# Mutating a minibinder against thymidylate kinase

The target is thymidylate kinase from sand flies (Phlebotominae).

Target sequence: MHTRGAFIVLEGCDRSGKSTQAQKLVDKLQKNGVDAKLIKFPDRDTECGKLIDEYLRQKKPLTDEGIHLLFSTNRWEAKNSIEESLMKGTTLICDRYSYSGVAFSVAKGMSLQWCKAPEEGLTKPDLVFLLTLPIEKIMQRGGFGGER

Starting binder: MAKVKKMLPPIVEDPLEVILADPEDLVDDDVIDLNDPDGDKNIDKILNDKRVPKPEEKEKLIKAAIKAFKEIAKEQPDDVDEEMEVIVVLIKKQ

Backbone model:
Amino acid sequence: MHTRGAFIVLEGCDRSGKSTQAQKLVDKLQKNGVDAKLIKFPDRDTECGKLIDEYLRQKKPLTDEGIHLLFSTNRWEAKNSIEESLMKGTTLICDRYSYSGVAFSVAKGMSLQWCKAPEEGLTKPDLVFLLTLPIEKIMQRGGFGGER
Amino acid sequence: MAKVKKMLPPIVEDPLEVILADPEDLVDDDVIDLNDPDGDKNIDKILNDKRVPKPEEKEKLIKAAIKAFKEIAKEQPDDVDEEMEVIVVLIKKQ
């Protein structure tokens, strides 16, 4: 039996660097002999992901609830593949996961309990790296729709 | 508002407890400075915390991932937003 691989999630601010950091982490782990692979959400290459992509490009209007559930469905589509990889001993570095999706919807004013419900049963991470800014920089940037 | 906590970094069932927290409620002890030479001591404290039931081999994978991320930050400080912080959140399995 293999030791199950680790499921490691990167969340937080993406100022053009988080996807690069995720790939660099995979490369460094592989250099150190760890069987590691990158996955990322949303996965825009699925049928559900294409709808998400259309929404994000403002070509398809959806309710806040509708898009939230599409993001959740997009993660569920990958569950069996994720679990299979982990069972084979592959460590997965996941660029965004449930927590980005829930935080985004809650910021719109949606109920936390409602937003979390469709995520119940998804693969739980072993570790989350939360990339954030010092509190002083967060206040300066006005990351709630305002700027300087 | 910002409180100094003498507690170990968060070990939570749900990472949203940390992610949705107001940034000013996060304590410095919960933040691993990627450039701090003493950051490894904080990682060891997290991994030795008996509240996190994990196999020894998975502990090694987690430690390797944290170490790799610190090495990446040292190699390319300009590629990380120069003032970004990384919070390590361990997940309680149950």

All structures and outcomes here are computed predictions, untested by experiment.

## Step 1

Binder loop residue Asp79 forms a salt bridge with target Lys24. What happens on mutating aspartate 79 to arginine?

Result: Predicted binding is essentially unchanged, so the starting design remains the template, the best design so far. Arg79 only grazes target Gln21, suggesting that the bridge is dispensable.

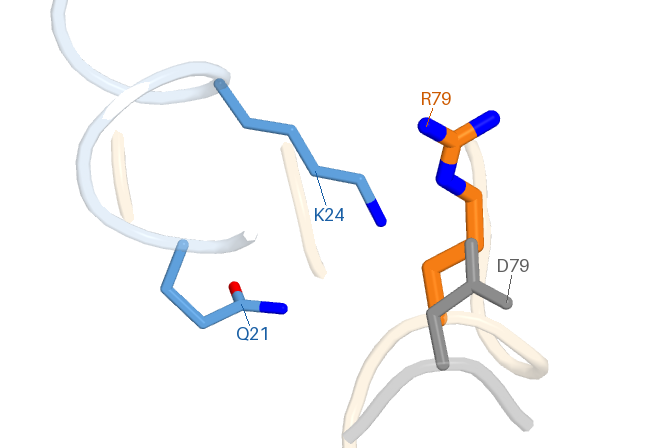
Aspartate 79 to arginine near target Gln21 and Lys24, with the old side chain gray, the new orange and target residues blue. In every panel, a dashed line is a polar contact in that particular model; only those that persist from model to model count as bonds in the text.

## Step 2

Binder Asp14 pairs with target Lys116, while strand residues Glu85 and Ile87 make backbone hydrogen bonds to target Thr132 and Leu130. What follows from changing aspartate 14 to asparagine, glutamate 85 to lysine and isoleucine 87 to proline?

Result: The variant comes out behind in the prediction and cannot be placed reliably. Proline lacks the amide hydrogen used in strand pairing, a plausible but unisolated cause.

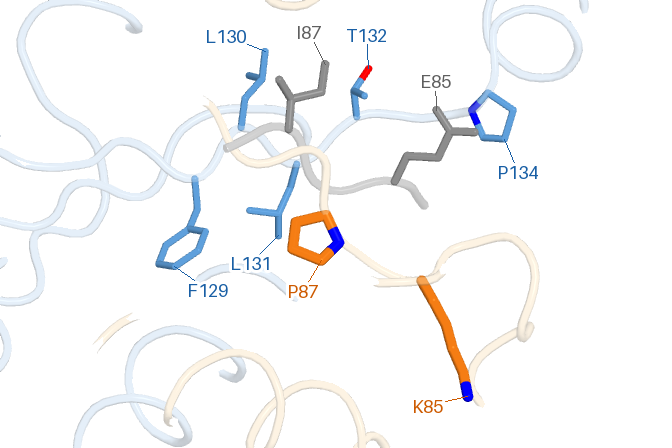
Isoleucine 87 to proline and glutamate 85 to lysine, overlaid on the template's pose near target Leu130 and Thr132.

## Step 3

In binder helix 4, Glu71 forms a salt bridge with target Lys28. How does glutamate 71 to glutamine fare?

Result: It is predicted to be tolerated but is not kept. Gln71 still rests against Lys28, so the charge seems optional.

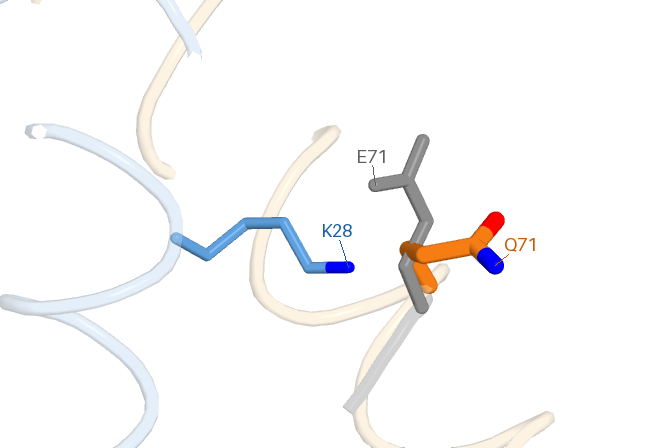
Glutamate 71 to glutamine beside target Lys28.

## Step 4

Val89, in the binder's strand, pairs through its backbone with target Val128. What does valine 89 to leucine do?

Result: The modelled interface improves, and this becomes the template. Leu89 keeps the hydrogen bond and now packs against Val128, probably because its longer nonpolar side chain reaches further. Binder Ile66 also gains contact with target Leu127.

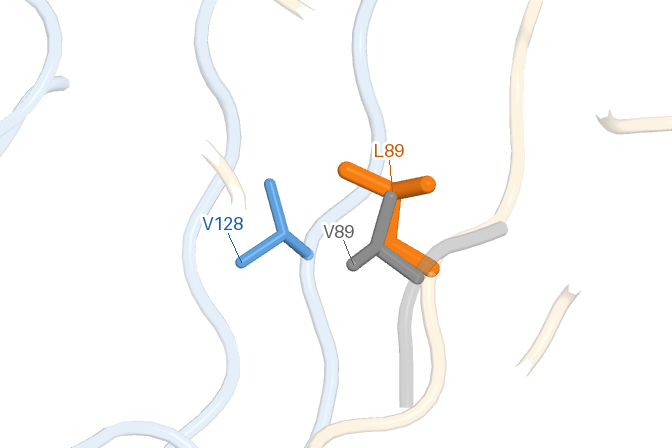
Valine 89 to leucine beside target Val128.

## Step 5

Binder loop residue Glu83 touches target Pro134 and forms a salt bridge with Lys137. Does shortening glutamate 83 to aspartate matter?

Result: Predicted affinity is about the same, and the template stands. Asp83 retains both partners, so either acid appears to serve.

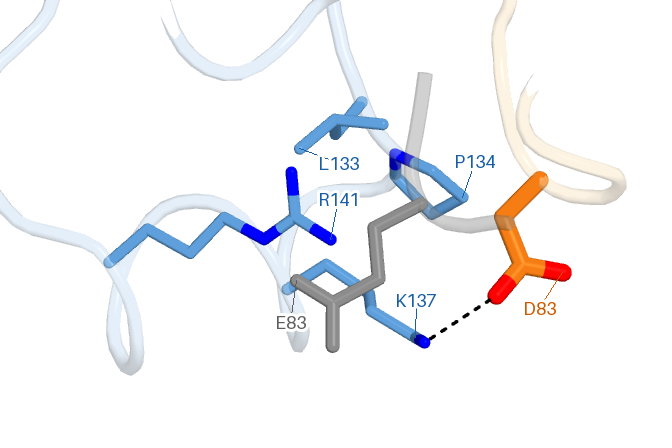
Glutamate 83 to aspartate near target Pro134 and Lys137.

## Step 6

Binder Pro23 and Glu57 contact target Ile138 and Thr3, respectively. In helix 4, Phe69 meets target Gln21, Phe129 and Leu131, and Ile72 meets target Lys24, Leu25 and Lys28. What comes of proline 23 to isoleucine, glutamate 57 to histidine, phenylalanine 69 to isoleucine and isoleucine 72 to tyrosine?

Result: The set is predicted to be severely damaging, leaving no dependable pose. Shrinking one packed side chain while enlarging its neighbor may spoil the helix's fit, though any of the four could contribute.

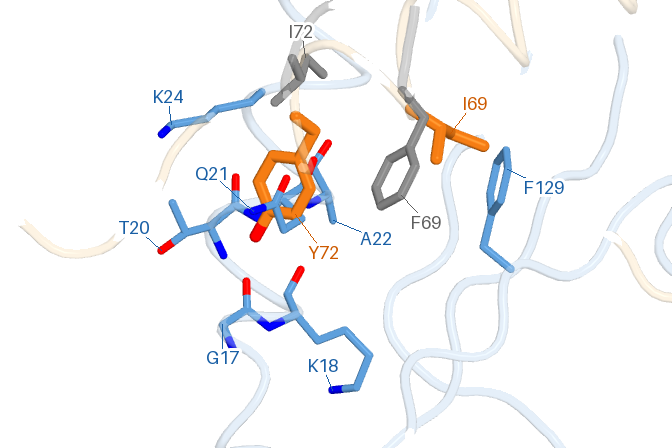
Isoleucine 72 to tyrosine and phenylalanine 69 to isoleucine, overlaid on the template's pose near target Gln21, Lys24 and Phe129.

## Step 7

In binder helix 4, Lys58 pairs with target Asp126 but lies near the like-charged Arg4. Binder Leu61 touches target Gly5, Ala6 and Val34, Ile62 skims target Asp126 and Leu127, and loop residue Ile91 contacts target Pro125, Asp126 and Val128. What about lysine 58 to leucine, leucine 61 to lysine, isoleucine 62 to leucine and isoleucine 91 to valine?

Result: Predicted binding is improved, and all four enter the template. Leu58 lies against target Ala6 and Asp126, Leu62 reaches target Ile8, and Val91 keeps a backbone bond to Asp126. Lys61 hydrogen-bonds to the target backbone at Thr3, Arg4 and Gly89. These bonds and less repulsion at position 58 may help, but no mutation is tested alone.

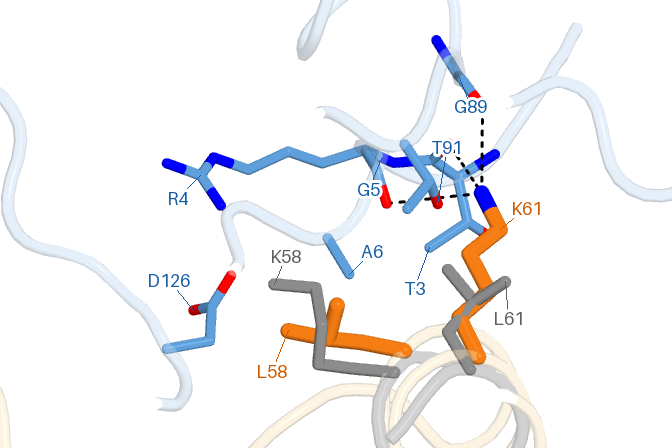
Leucine 61 to lysine and lysine 58 to leucine among target Thr3, Arg4, Gly89 and Asp126.

## Step 8

Binder Glu17 has no lasting target contact, Gln76 hydrogen-bonds to target Lys24, and Glu83 touches target Pro134. How do glutamate 17 to aspartate, glutamine 76 to aspartate and glutamate 83 to aspartate fare?

Result: The variant comes out level in the prediction and is set aside. Asp76 lets go of Lys24 while Asp83 pairs with target Lys137, possibly an even trade.

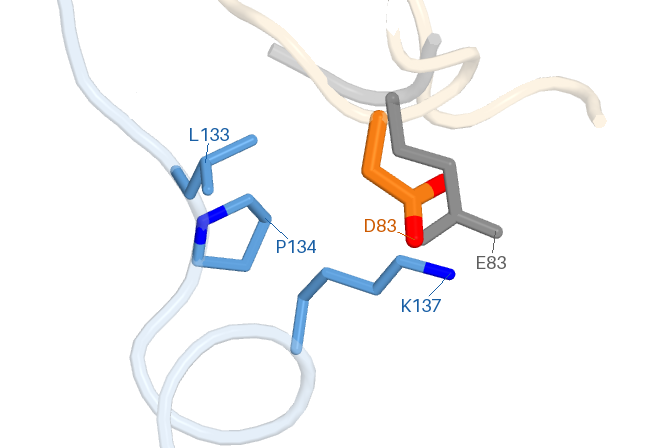
Glutamate 83 to aspartate near target Leu133, Pro134 and Lys137.

## Step 9

In the binder's early helices, Pro15 sits against target Tyr99 and Val128, and Glu24 grazes target Met139. Binder Glu83 meets target Pro134, and Met84 meets target Ser16, Leu131 and Leu133. What happens with proline 15 to leucine, glutamate 24 to tyrosine, glutamate 83 to lysine and methionine 84 to glutamine?

Result: Predicted affinity is much lower, and the binder shifts. Tyr24 and Gln84 hydrogen-bond to target Ser98 and Gln21, respectively, but binder Leu16 leaves target Tyr99 and Val102, and Asp14 loses its salt bridge. The new contacts apparently cannot replace the original fit.

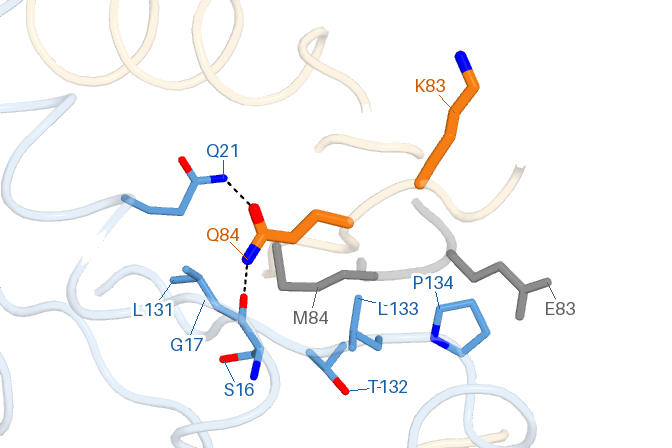
Methionine 84 to glutamine and glutamate 83 to lysine near target Ser16, Gln21 and Pro134.

## Step 10

Binder strand residue Leu90 leans on target Leu127. What is the effect of leucine 90 to lysine?

Result: Predicted binding is reduced. Lys90 scarcely reaches target Asp126 and Leu127. Lost nonpolar packing probably outweighs a new salt bridge from binder Lys54 to Asp126.

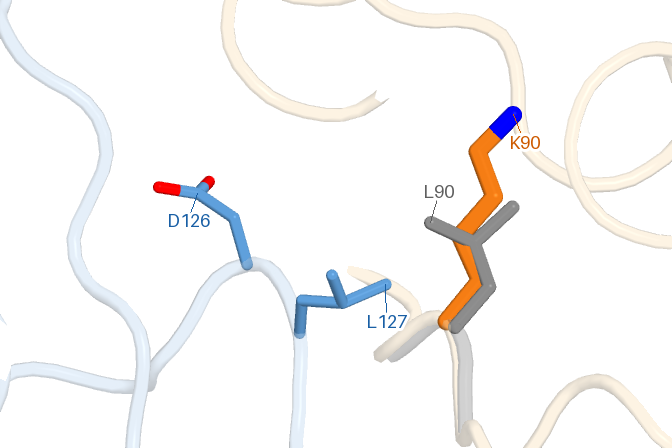
Leucine 90 to lysine beside target Asp126 and Leu127.

## Step 11

Binder Met7 has no stable target partner, Pro15 touches target Tyr99 and Val128, and Val91 touches target Pro125 and Asp126. What follows from methionine 7 to glutamine, proline 15 to phenylalanine and valine 91 to lysine, plus glutamate 57 to tyrosine beside target Thr3?

Result: This variant falls far behind in the prediction, with its placement uncertain. Both larger replacements for Pro15 belong to poorly faring sets, hinting at limited room without proving it.

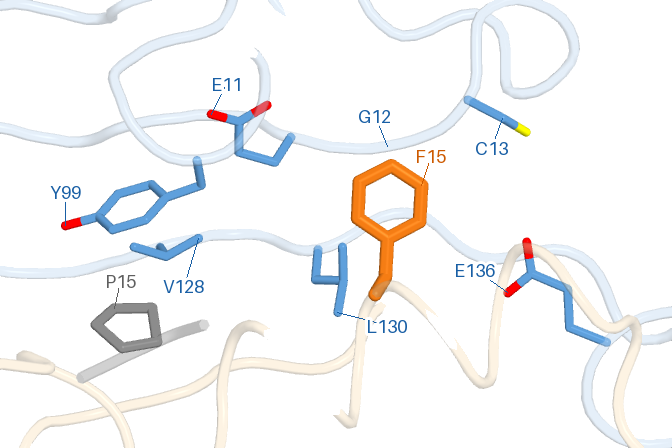
Proline 15 to phenylalanine, overlaid on the template's pose near target Tyr99 and Val128.

## Step 12

Binder Lys61 bonds to the target backbone, Leu62 contacts target Ile8 and Asp126, Glu83 meets target Pro134, and Leu90 meets target Leu127. What about lysine 61 to methionine, leucine 62 to glutamine, glutamate 83 to aspartate and leucine 90 to isoleucine?

Result: The modelled interface deteriorates sharply, and no trustworthy pose emerges. Since Asp83 is tolerated alone, suspicion falls on the others: methionine cannot donate lysine's hydrogen bonds, and glutamine makes a packing position polar.

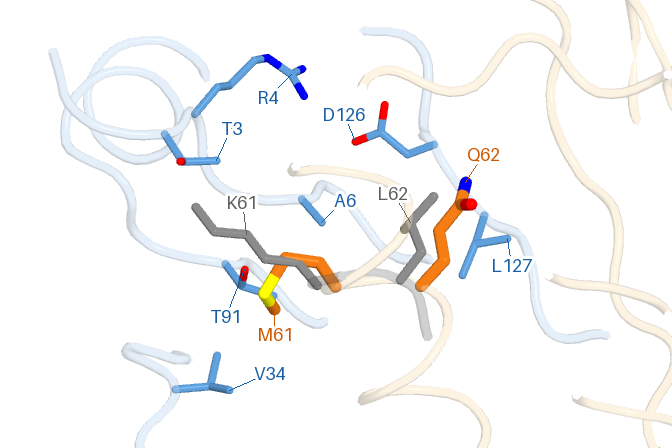
Lysine 61 to methionine and leucine 62 to glutamine near target Thr3, Arg4 and Asp126.

## Step 13

Binder Ala73 in helix 4 and Lys92 in a loop lack steady target contacts, while Glu85 pairs with the backbone of target Thr132. What do alanine 73 to leucine, glutamate 85 to leucine and lysine 92 to proline do?

Result: Together they are predicted to be advantageous and join the template. Leu85 keeps the backbone bond and adds packing against target Thr132 and Pro134, while Leu73 and Pro92 only brush target Gln21 and Lys124. The added nonpolar contact may explain the gain, though the credit cannot be divided.

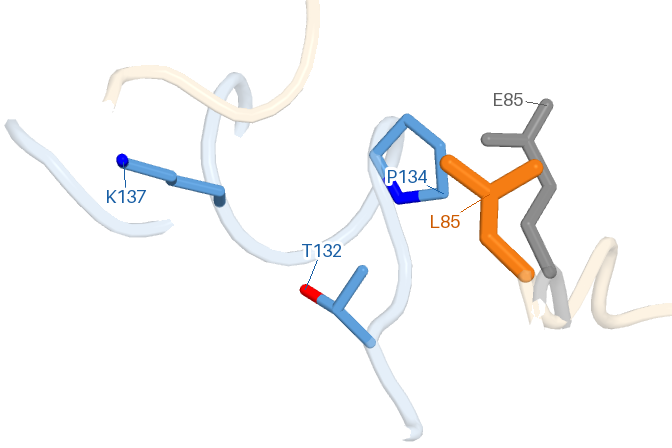
Glutamate 85 to leucine near target Thr132 and Pro134.

## Step 14

Binder loop residue Pro10 makes no persistent target contact. How does proline 10 to alanine fare?

Result: Predicted affinity is lower. Ala10 also lacks a partner, so local contacts offer no explanation. Elsewhere, binder Leu34 and Leu85 lose packing against target Phe129 and Pro134, perhaps an indirect effect of a looser loop.

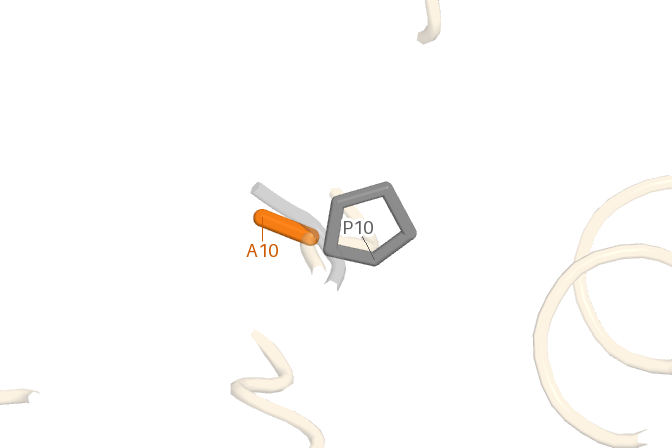
Proline 10 to alanine, with no target residue close enough to draw.

## Step 15

Binder Met84 contacts target Ser16, Leu131 and Leu133. In the binder's tail, Val91 touches target Pro125 and Asp126, Lys93 bonds to target Lys124 and Asp126, and Gln94 grazes Lys124. What comes of methionine 84 to threonine, valine 91 to tyrosine, lysine 93 to aspartate and glutamine 94 to arginine?

Result: Predicted binding is greatly reduced. Tyr91 hydrogen-bonds to target Tyr99, but Thr84 keeps only Leu131, Asp93 disengages, and Arg94 approaches target Arg4. Lost packing and mismatched charges may both contribute.

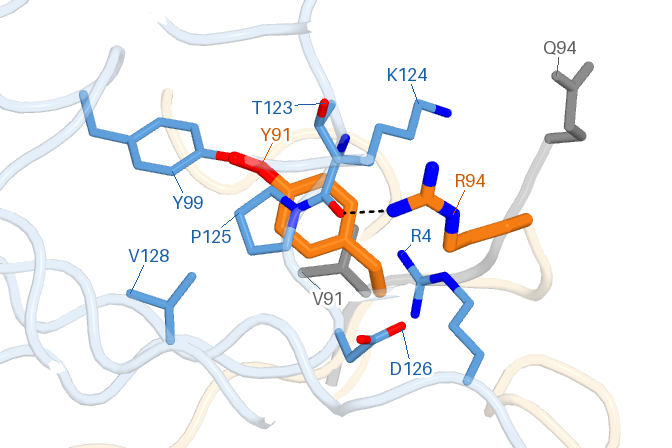
Valine 91 to tyrosine and glutamine 94 to arginine near target Arg4, Tyr99 and Asp126.

## Step 16

Binder Glu83 now only skims target Thr132, Leu133 and Pro134. What does glutamate 83 to aspartate do here?

Result: Predicted binding is about unchanged, and the template stays. Asp83 makes the same faint contacts, consistent with a peripheral position.

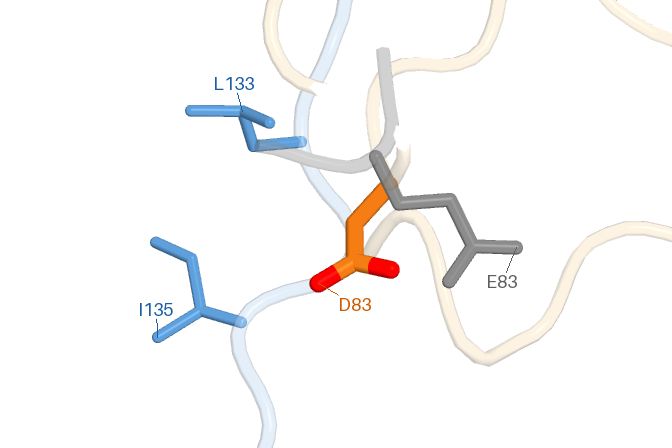
Glutamate 83 to aspartate near target Leu133 and Ile135.

## What does this target want from a binder?

The best design comes from step 13 and also carries the mutations of steps 4 and 7. It comes out far ahead of the start in the prediction.

Final binder: MAKVKKMLPPIVEDPLEVILADPEDLVDDDVIDLNDPDGDKNIDKILNDKRVPKPEELEKKLKAAIKAFKEILKEQPDDVDEEMLVIVLLVPKQ

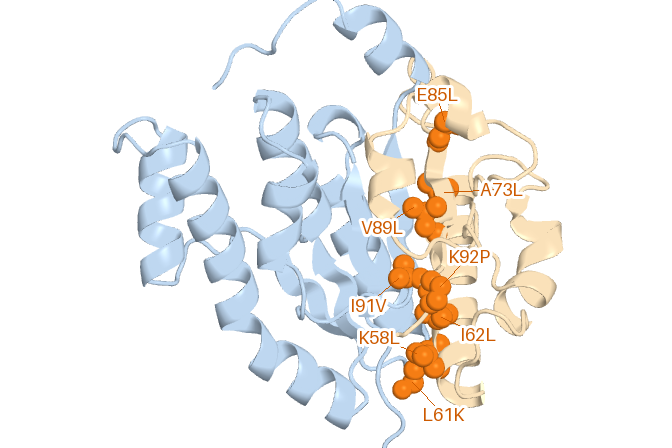
The final complex, with the target pale blue, the binder pale orange and side chains that differ from the start as orange spheres.

The predictions favor a binder strand whose positions 85, 87 and 89 pair with the backbone of target Thr132, Leu130 and Val128. Nonpolar side chains suit this stretch, including Met84 just before it and leucines at 85, 89 and 90.

In binder helix 4, they favor leucines at 58 and 62, a hydrogen-bond donor at 61, and Phe69 and Ile72 against target Phe129 and Leu25. Binder Pro15, Leu16 and Ile19 cover target Tyr99, while Asp14 and Lys93 complement the charges of target Lys116 and Asp126. Most of these preferences are inferred from contacts and grouped mutations.

Binder positions 71, 79 and 83 tolerate the single mutations tried. The predictions argue against lysine at 90 and alanine at 10 and, less directly, against proline within the strand, bulk at 15, and polar residues in place of nonpolar packing.